# A nanobody against a helical face of DUF3347

The target, a DUF3347 domain-containing protein from Flavobacterium, offers a helical surface where a tyrosine and an isoleucine lie close to arginine, lysine and glutamate. The chemical problem is to cover the nonpolar side chains while compensating the charged ones for any water they lose.

Target sequence: MKNLIIAFSLFFAVGASAQAKKQLTPAKATPKAAVVAAPKLTNLEKAQKNVADLNAFIPLSAEKQATFTELFTTKYKMLEGAGDSADRKQIISYQIARKIEASIDAESFEKIKSNETLFQKLTN

Starting nanobody: EVQLVESGGGLVQPGGSLRLSCAASGYTSSIFDMGWYRQAPGKGREFVAAIDSVGNTDYADSVKGRFTISRDNSKNTVYLQMNSLRAEDTAVYYCAAVTYYDIGSPYWGQGTQVTVSS

Structure prediction before any mutation:
């Protein structure tokens, strides 16, 4: 009979839960607020993160930071157009790598390429 | 396979002009990017200019406004017009081509010497 007594105790706990059930109007605002807590970044905001990562590795002048911000904003726009196509994404990565190479001295570019983790972040 | 043949190098005085050509042959329909690199004695290879299959161009900062890359698709040829040449432009100039089937392994020409000297 011990299990029946425990079941009655659970009914009391369920009763306490019942006092909350009507106040949880599908706290749809709360889940929606949690979803909003992970806001969709703009292409500019993503590009600014790329520039921050690059600048932390190879310090950039303000002029170069502006150049790379525009470059990486364009990258994210191109990636949106690529959808799920692996081939188009690979071509985009090459094109971005070429534009980085054109925008910086050869020694700095070799350092960036040698940092494989950073290079993948900047070209993808 | 792709083969690249450069021409147009030579000796020129400062302020002078040269036009480099790079003719591609073989599986040229696979090429989506062509360009020029240069290497001065004792230095690493340096990007100069590139042009893609739709005509978008990129230039190194050191050559912007002086060099122009162009493409004649009917001849599978790219050109580098080099104006206002300076001593620091002295190098071997290499043509490069990138194919869509092996983006990590560019094809290279043999190089053409450009010497800018009084």
């Amino acid at each position: 009979m011990k299990n029946l007594i425990i079941a009655f105790s659970l009914f009391f706990a369920v009763g306490a839960s019942a006092q909350a059930k009507k106040q949880l109007t599908p706290a749809k605002a709360t889940p929606k607020a949690a979803v909003v807590a992970a806001p969709k970044l703009t292409n500019l905001e993503k590009a600014q993160k790329n520039v921050a990562d690059l600048n932390a590795f190879i310090p950039l002048s303000a002029e170069k930071q502006a150049t790379f911000t525009e470059l990486f904003t364009t990258k994210y726009k191109m990636l949106e157009g690529a959808g799920d196509s692996a081939d188009r994404k690979q071509i985009i990565s090459y094109q971005i790598a070429r534009k980085i190479e054109a925008s910086i001295d050869a020694e700095s570019f070799e350092k960036i390429k040698s940092n494989e983790t950073l290079f993948q972040k900047l070209t993808n | 396979e792709v083969q690249l043949v450069e021409s147009g190098g030579g000796l020129v005085q400062p302020g002078g002009s040269l036009r480099l050509s790079c003719a591609a042959s073989g599986y040229t329909s696979s090429i989506f990017d062509m360009g020029w690199y240069r290497q001065a004695p004792g230095k690493g290879r340096e990007f100069v200019a590139a042009i893609d299959s739709v005509g978008n161009t990129d230039y190194a900062d050191s050559v912007k406004g002086r060099f122009t890359i162009s493409r004649d698709n009917s001849k599978n040829t790219v050109y580098l017009q080099m104006n206002s040449l300076r001593a620091e432009d002295t190098a071997v100039y290499y043509c490069a081509a990138v194919t869509y089937y092996d983006i990590g392994s560019p094809y290279w020409g043999q190089g053409t010497q450009v010497t800018v000297s009084s």

Numbering is sequential along each chain rather than by an antibody scheme. All structures and outcomes here are model predictions, and none has been checked by experiment. Each trial mutates the incumbent, the best design so far, and is compared with it.

## The end of CDR3 and the surroundings of target R98

Trial 1 makes P106K in CDR3, where the binder's proline has no stable contact with the target. With P106K introduced, predicted affinity rises, and the variant becomes the incumbent. The lysine finds no lasting partner either, though the backbone of binder N56 gains a hydrogen bond to target R98. The effect may be indirect, perhaps through loop conformation.

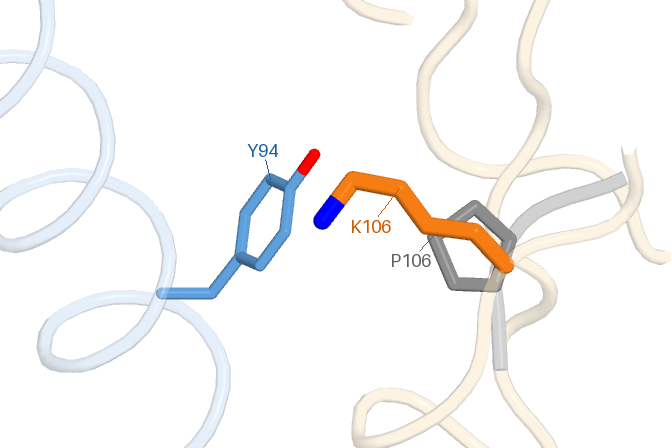
P106K near target Y94, with the old side chain in gray, the new one in orange and target residues in blue. Throughout, dashed lines are the polar contacts of just the one model drawn; the text follows the consensus of the predictions, so the two can differ.

Trial 2 makes A50D in CDR2, replacing an alanine that rests against target R98. The prediction is a large regression from the incumbent. D50 forms a salt bridge with R98, but binder D33 loses its own, the N56 hydrogen bond disappears, and binder Y37 stops packing against target E101. The larger, charged side chain probably disturbs an arrangement that already serves the arginine.

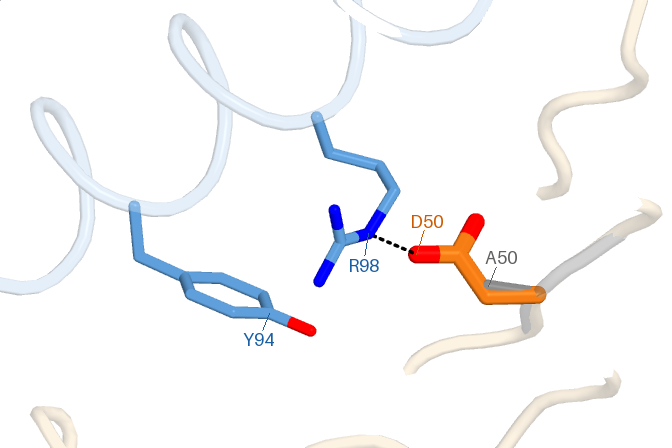
A50D with target Y94 and R98.

Trial 3 makes D33Y in CDR1. The aspartate lies against target Y94, hydrogen-bonds to it and forms a salt bridge with target R98. Should the binder carry D33Y, its affinity is expected to fall sharply. No reliable binding geometry emerges. Tyrosine adds bulk and removes the charge, and either could upset this junction.

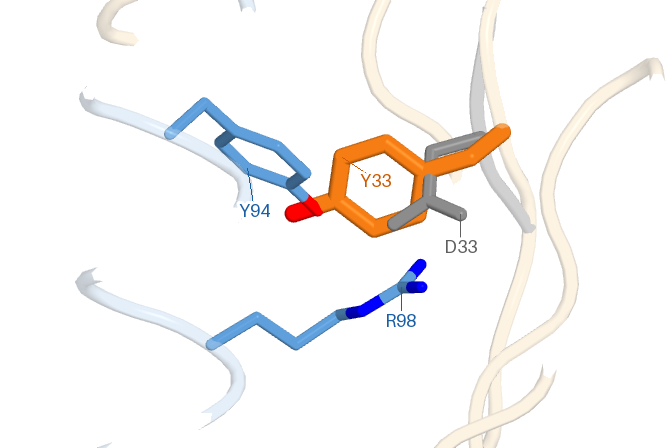
D33Y overlaid on the earlier complex, with target Y94 and R98.

Trial 4 combines N56F, Y59G and K106R. Binder N56 hydrogen-bonds to target R98 through its backbone, Y59 grazes target A102, and K106 has no persistent contact. If these mutations were made, modelled binding would be badly compromised. F56 only brushes R98, G59 still grazes A102, and R106 lightly touches target Y94 and E101. The lost hydrogen bond or a glycine-loosened strand could contribute, but the mutations cannot be separated.

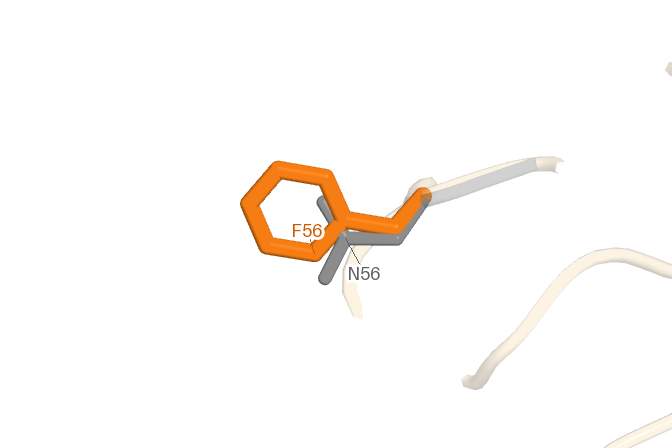
N56F, with no target residue near enough to be drawn.

## Around target Y94 and along its helix

Trial 5 makes V98I in CDR3, where the binder's valine sits against target Y94. With isoleucine introduced, computed affinity falls. The new residue still packs against Y94, so the contacts do not explain the loss. There may be little room for the extra carbon.

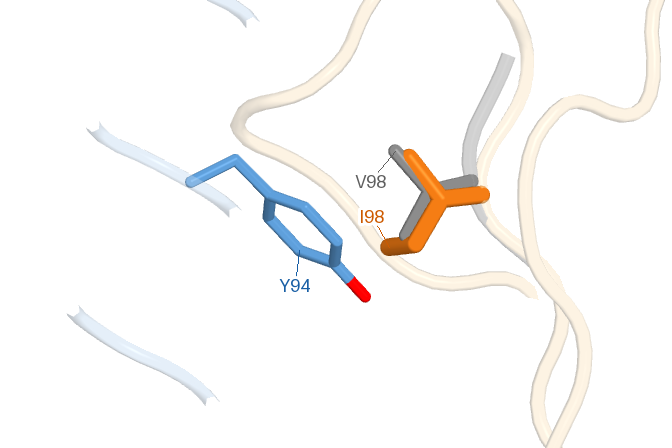
Binder V98I beside target Y94.

Trial 6 combines Y59F, V98I and I103Y. Binder Y59 skims target A102, V98 meets target Y94, and I103 covers target Q90, I91 and Y94. The set is predicted to be a severe step back from the incumbent. Its placement on the target is uncertain. V98I is already unfavorable alone, and a tyrosine at 103 may add crowding, though its share is unknown.

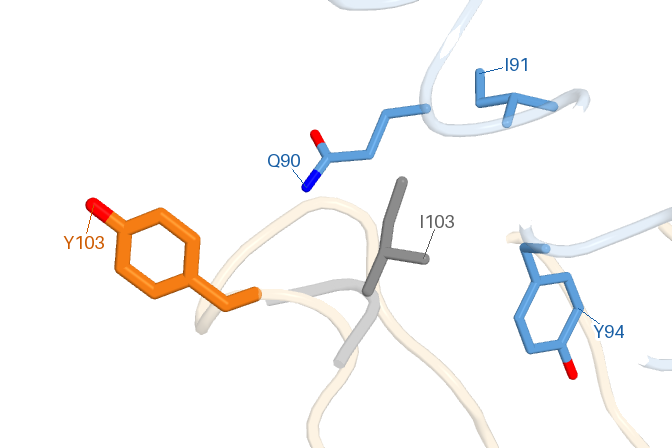
I103Y overlaid on the earlier complex, with target Q90, I91 and Y94.

Trial 7 combines D33T, V98R and K106S. Binder D33 engages target Y94 and R98, V98 lies against Y94, and K106 has no regular partner. Should the binder carry all three, its predicted affinity drops steeply. The model cannot settle on a complex. Removing an acid while adding an arginine near the target's own R98 is a plausible cause, but no mutation is isolated.

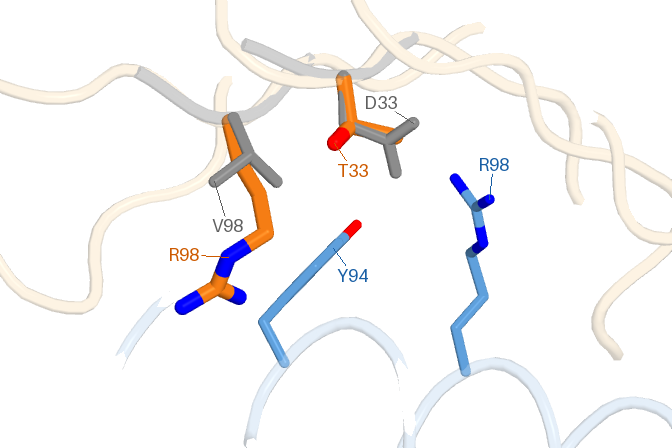
Binder D33T and V98R overlaid on the earlier complex, with target Y94 and R98.

Trial 8 makes D58Y in CDR2. The aspartate packs against target R98 and forms salt bridges with both R98 and K99. If D58Y were made, binding would probably be much weaker. The tyrosine lies against both residues, but the salt bridges are gone, as is the hydrogen bond from binder N56. Packing apparently cannot replace charge pairing here.

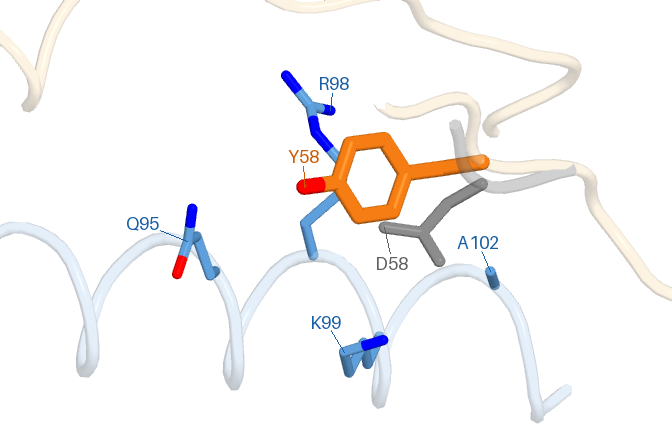
D58Y with target Q95, R98, K99 and A102.

Trial 9 makes I103L in CDR3, where the isoleucine contacts target Q90, I91 and Y94. With I103L introduced, predicted affinity rises, and this design becomes the incumbent. Leucine touches the same residues. Its branch lies farther from the backbone, which may fit the surface better, although the contacts show no difference.

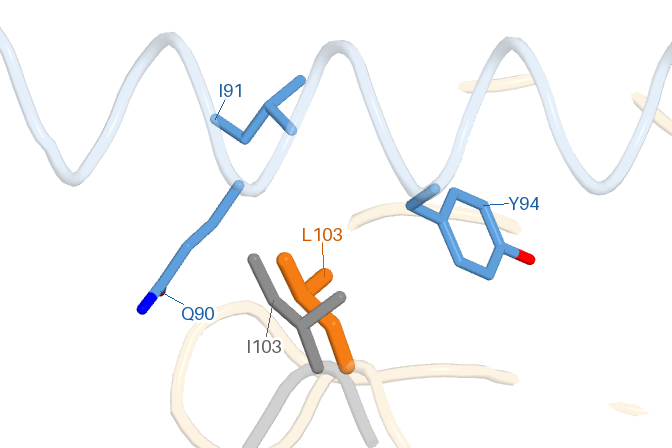
I103L against target Q90, I91 and Y94.

## Where target Y94 and R98 meet the loops

Trial 10 makes D33Q. The binder's aspartate packs against target Y94 and R98, with a hydrogen bond to the first and a salt bridge to the second. The computed result is a large regression from the incumbent. No dependable pose is found. Glutamine can still hydrogen-bond but is neutral, which suggests that the charge matters.

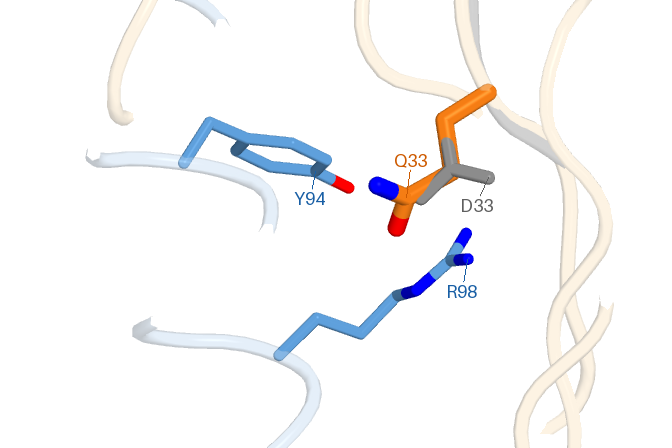
D33Q overlaid on the earlier complex, with target Y94 and R98.

Trial 11 combines D33E, Y59T and G104W. Binder D33 links target Y94 and R98, Y59 just reaches target A102, and G104 makes no sustained contact. Should the binder carry this set, its affinity is expected to rise, so all three pass into the incumbent.

E33 keeps the hydrogen bond and salt bridge, T59 remains peripheral, and W104 spreads over target S93, Y94, A97 and F119. Binder Y37 gains a hydrogen bond to R98, and binder E46 reaches target A106. Binder D58 trades its salt bridge with R98 for packing, and the N56 hydrogen bond is lost. The surface buried by tryptophan is an appealing explanation, but the credit belongs to the combination.

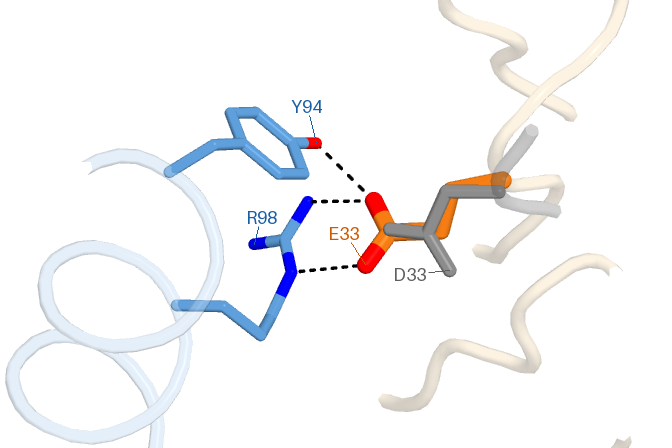
D33E with target Y94 and R98.

Trial 12 makes A50W, again replacing the alanine beside target R98. If this mutation were made, modelled binding would suffer greatly. W50 packs against R98 and hydrogen-bonds to target Y94, and binder D58 regains its salt bridge with R98. However, the arginine loses its hydrogen bond to binder Y37 and its packing with F47 and D58. As with A50D, a larger residue seems to disrupt the arginine's other partners.

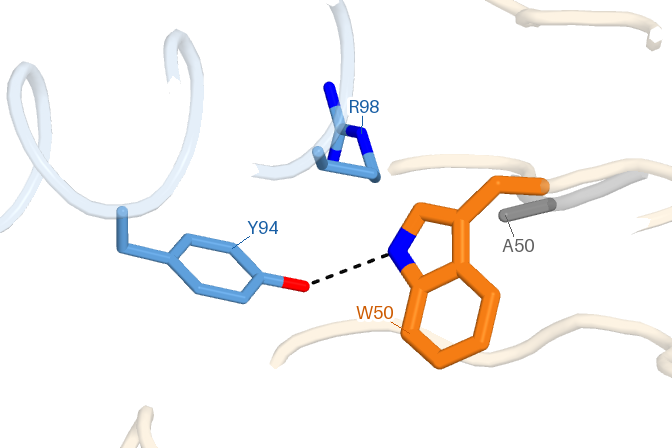
A50W with target Y94 and R98.

## CDR3 and the neighboring charge pairs

Trial 13 makes Y100F in CDR3, where the tyrosine leans on target I91. With Y100F introduced, predicted affinity holds about steady, and the incumbent stays. Phenylalanine keeps no consistent contact, suggesting that neither the hydroxyl nor this touch on I91 contributes much.

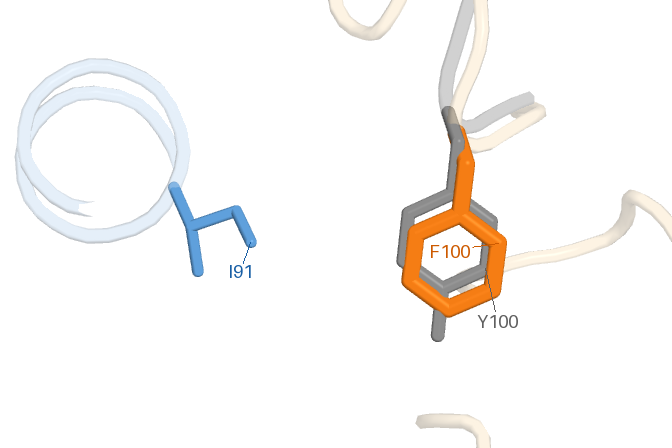
Y100F near target I91.

Trial 14 makes V98L, replacing the binder valine that meets target Y94. The prediction puts it far behind the incumbent. Leucine still contacts Y94, but binder A50 loses its packing against target R98. Together with V98I, this points to a space sized for valine, where a larger residue may shift its neighbors.

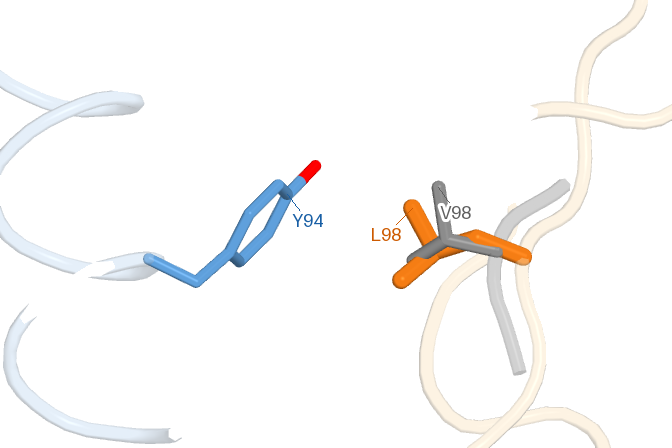
Binder V98L beside target Y94.

Trial 15 makes E33L. The glutamate packs against and hydrogen-bonds to target Y94, and pairs with target R98. Should the binder carry E33L, its computed affinity falls heavily. The model gives no trustworthy complex. Leucine can make neither polar interaction, consistent with a need for an acid here.

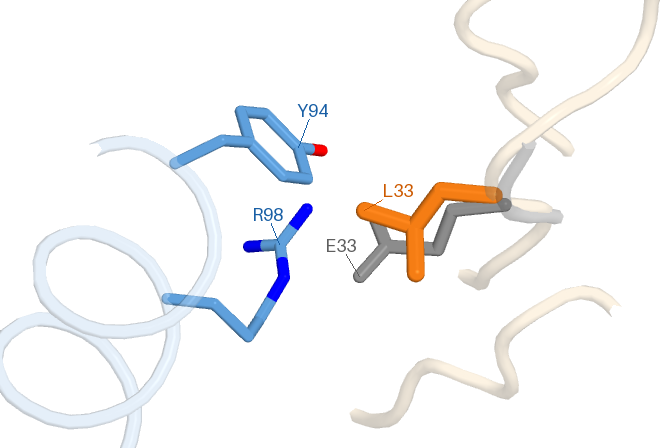
E33L overlaid on the earlier complex, with target Y94 and R98.

Trial 16 combines D58Y, Y100W and K106E. Binder D58 packs against target R98 and pairs with K99, Y100 touches target I91, and K106 sits near the like charge of R98. If these mutations were made, binding would probably be severely compromised. Y58 contacts R98 and K99 without a salt bridge, W100 keeps the I91 contact, and E106 finds no steady partner. Packing is also lost between binder Y37 and target E101, and between binder A50 and R98. D58Y may account for much of the drop, given trial 8, but any benefit from reversing the charge at 106 remains unresolved.

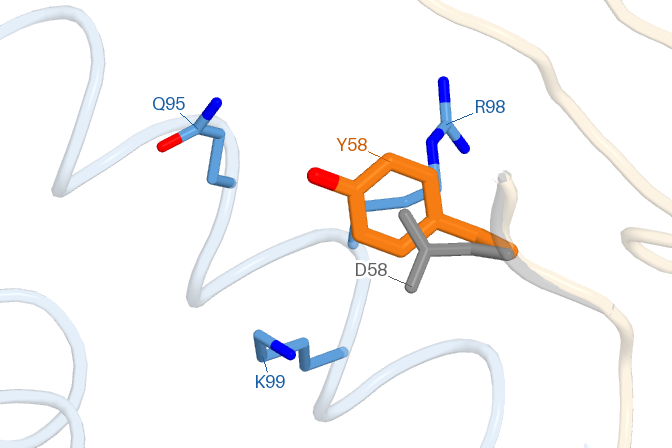
D58Y with target Q95, R98 and K99.

## The whole interface

The best design comes from trial 11 and carries D33E, Y59T, I103L, G104W and P106K. It is predicted to bind far better than the starting nanobody, with a confidently modelled interface.

Final sequence: EVQLVESGGGLVQPGGSLRLSCAASGYTSSIFEMGWYRQAPGKGREFVAAIDSVGNTDTADSVKGRFTISRDNSKNTVYLQMNSLRAEDTAVYYCAAVTYYDLWSKYWGQGTQVTVSS

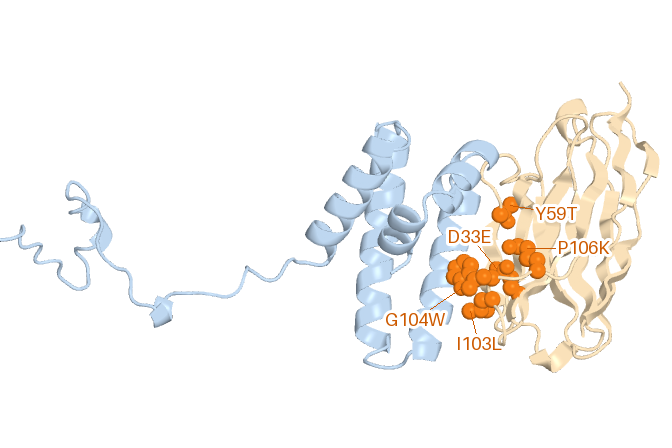
The final complex, with the target in pale blue, the binder in pale orange and side chains that differ from the start as orange spheres.

The predictions favor a binder built around target Y94 and R98. Binder position 33 should be acidic, aspartate or glutamate, to engage both. An aspartate at 58 pairs with target K99, while alanine at 50 and valine at 98 appear to leave the room needed for close packing.

The surface around target Y94 suits nonpolar cover from binder F32, leucine at 103 and tryptophan at 104, the last supported only in combination. In the framework, binder Y37 and F47 meet target R98 and E101, and D61 pairs with target K64, though none of these is varied. Position 100 accepts tyrosine or phenylalanine, and lysine is preferred to proline at 106 for reasons that remain unclear.

The changes to avoid are neutral residues at 33, tyrosine at 58, and larger side chains at 50 or 98. In these models, a new contact is a poor bargain when it costs target R98 its existing partners.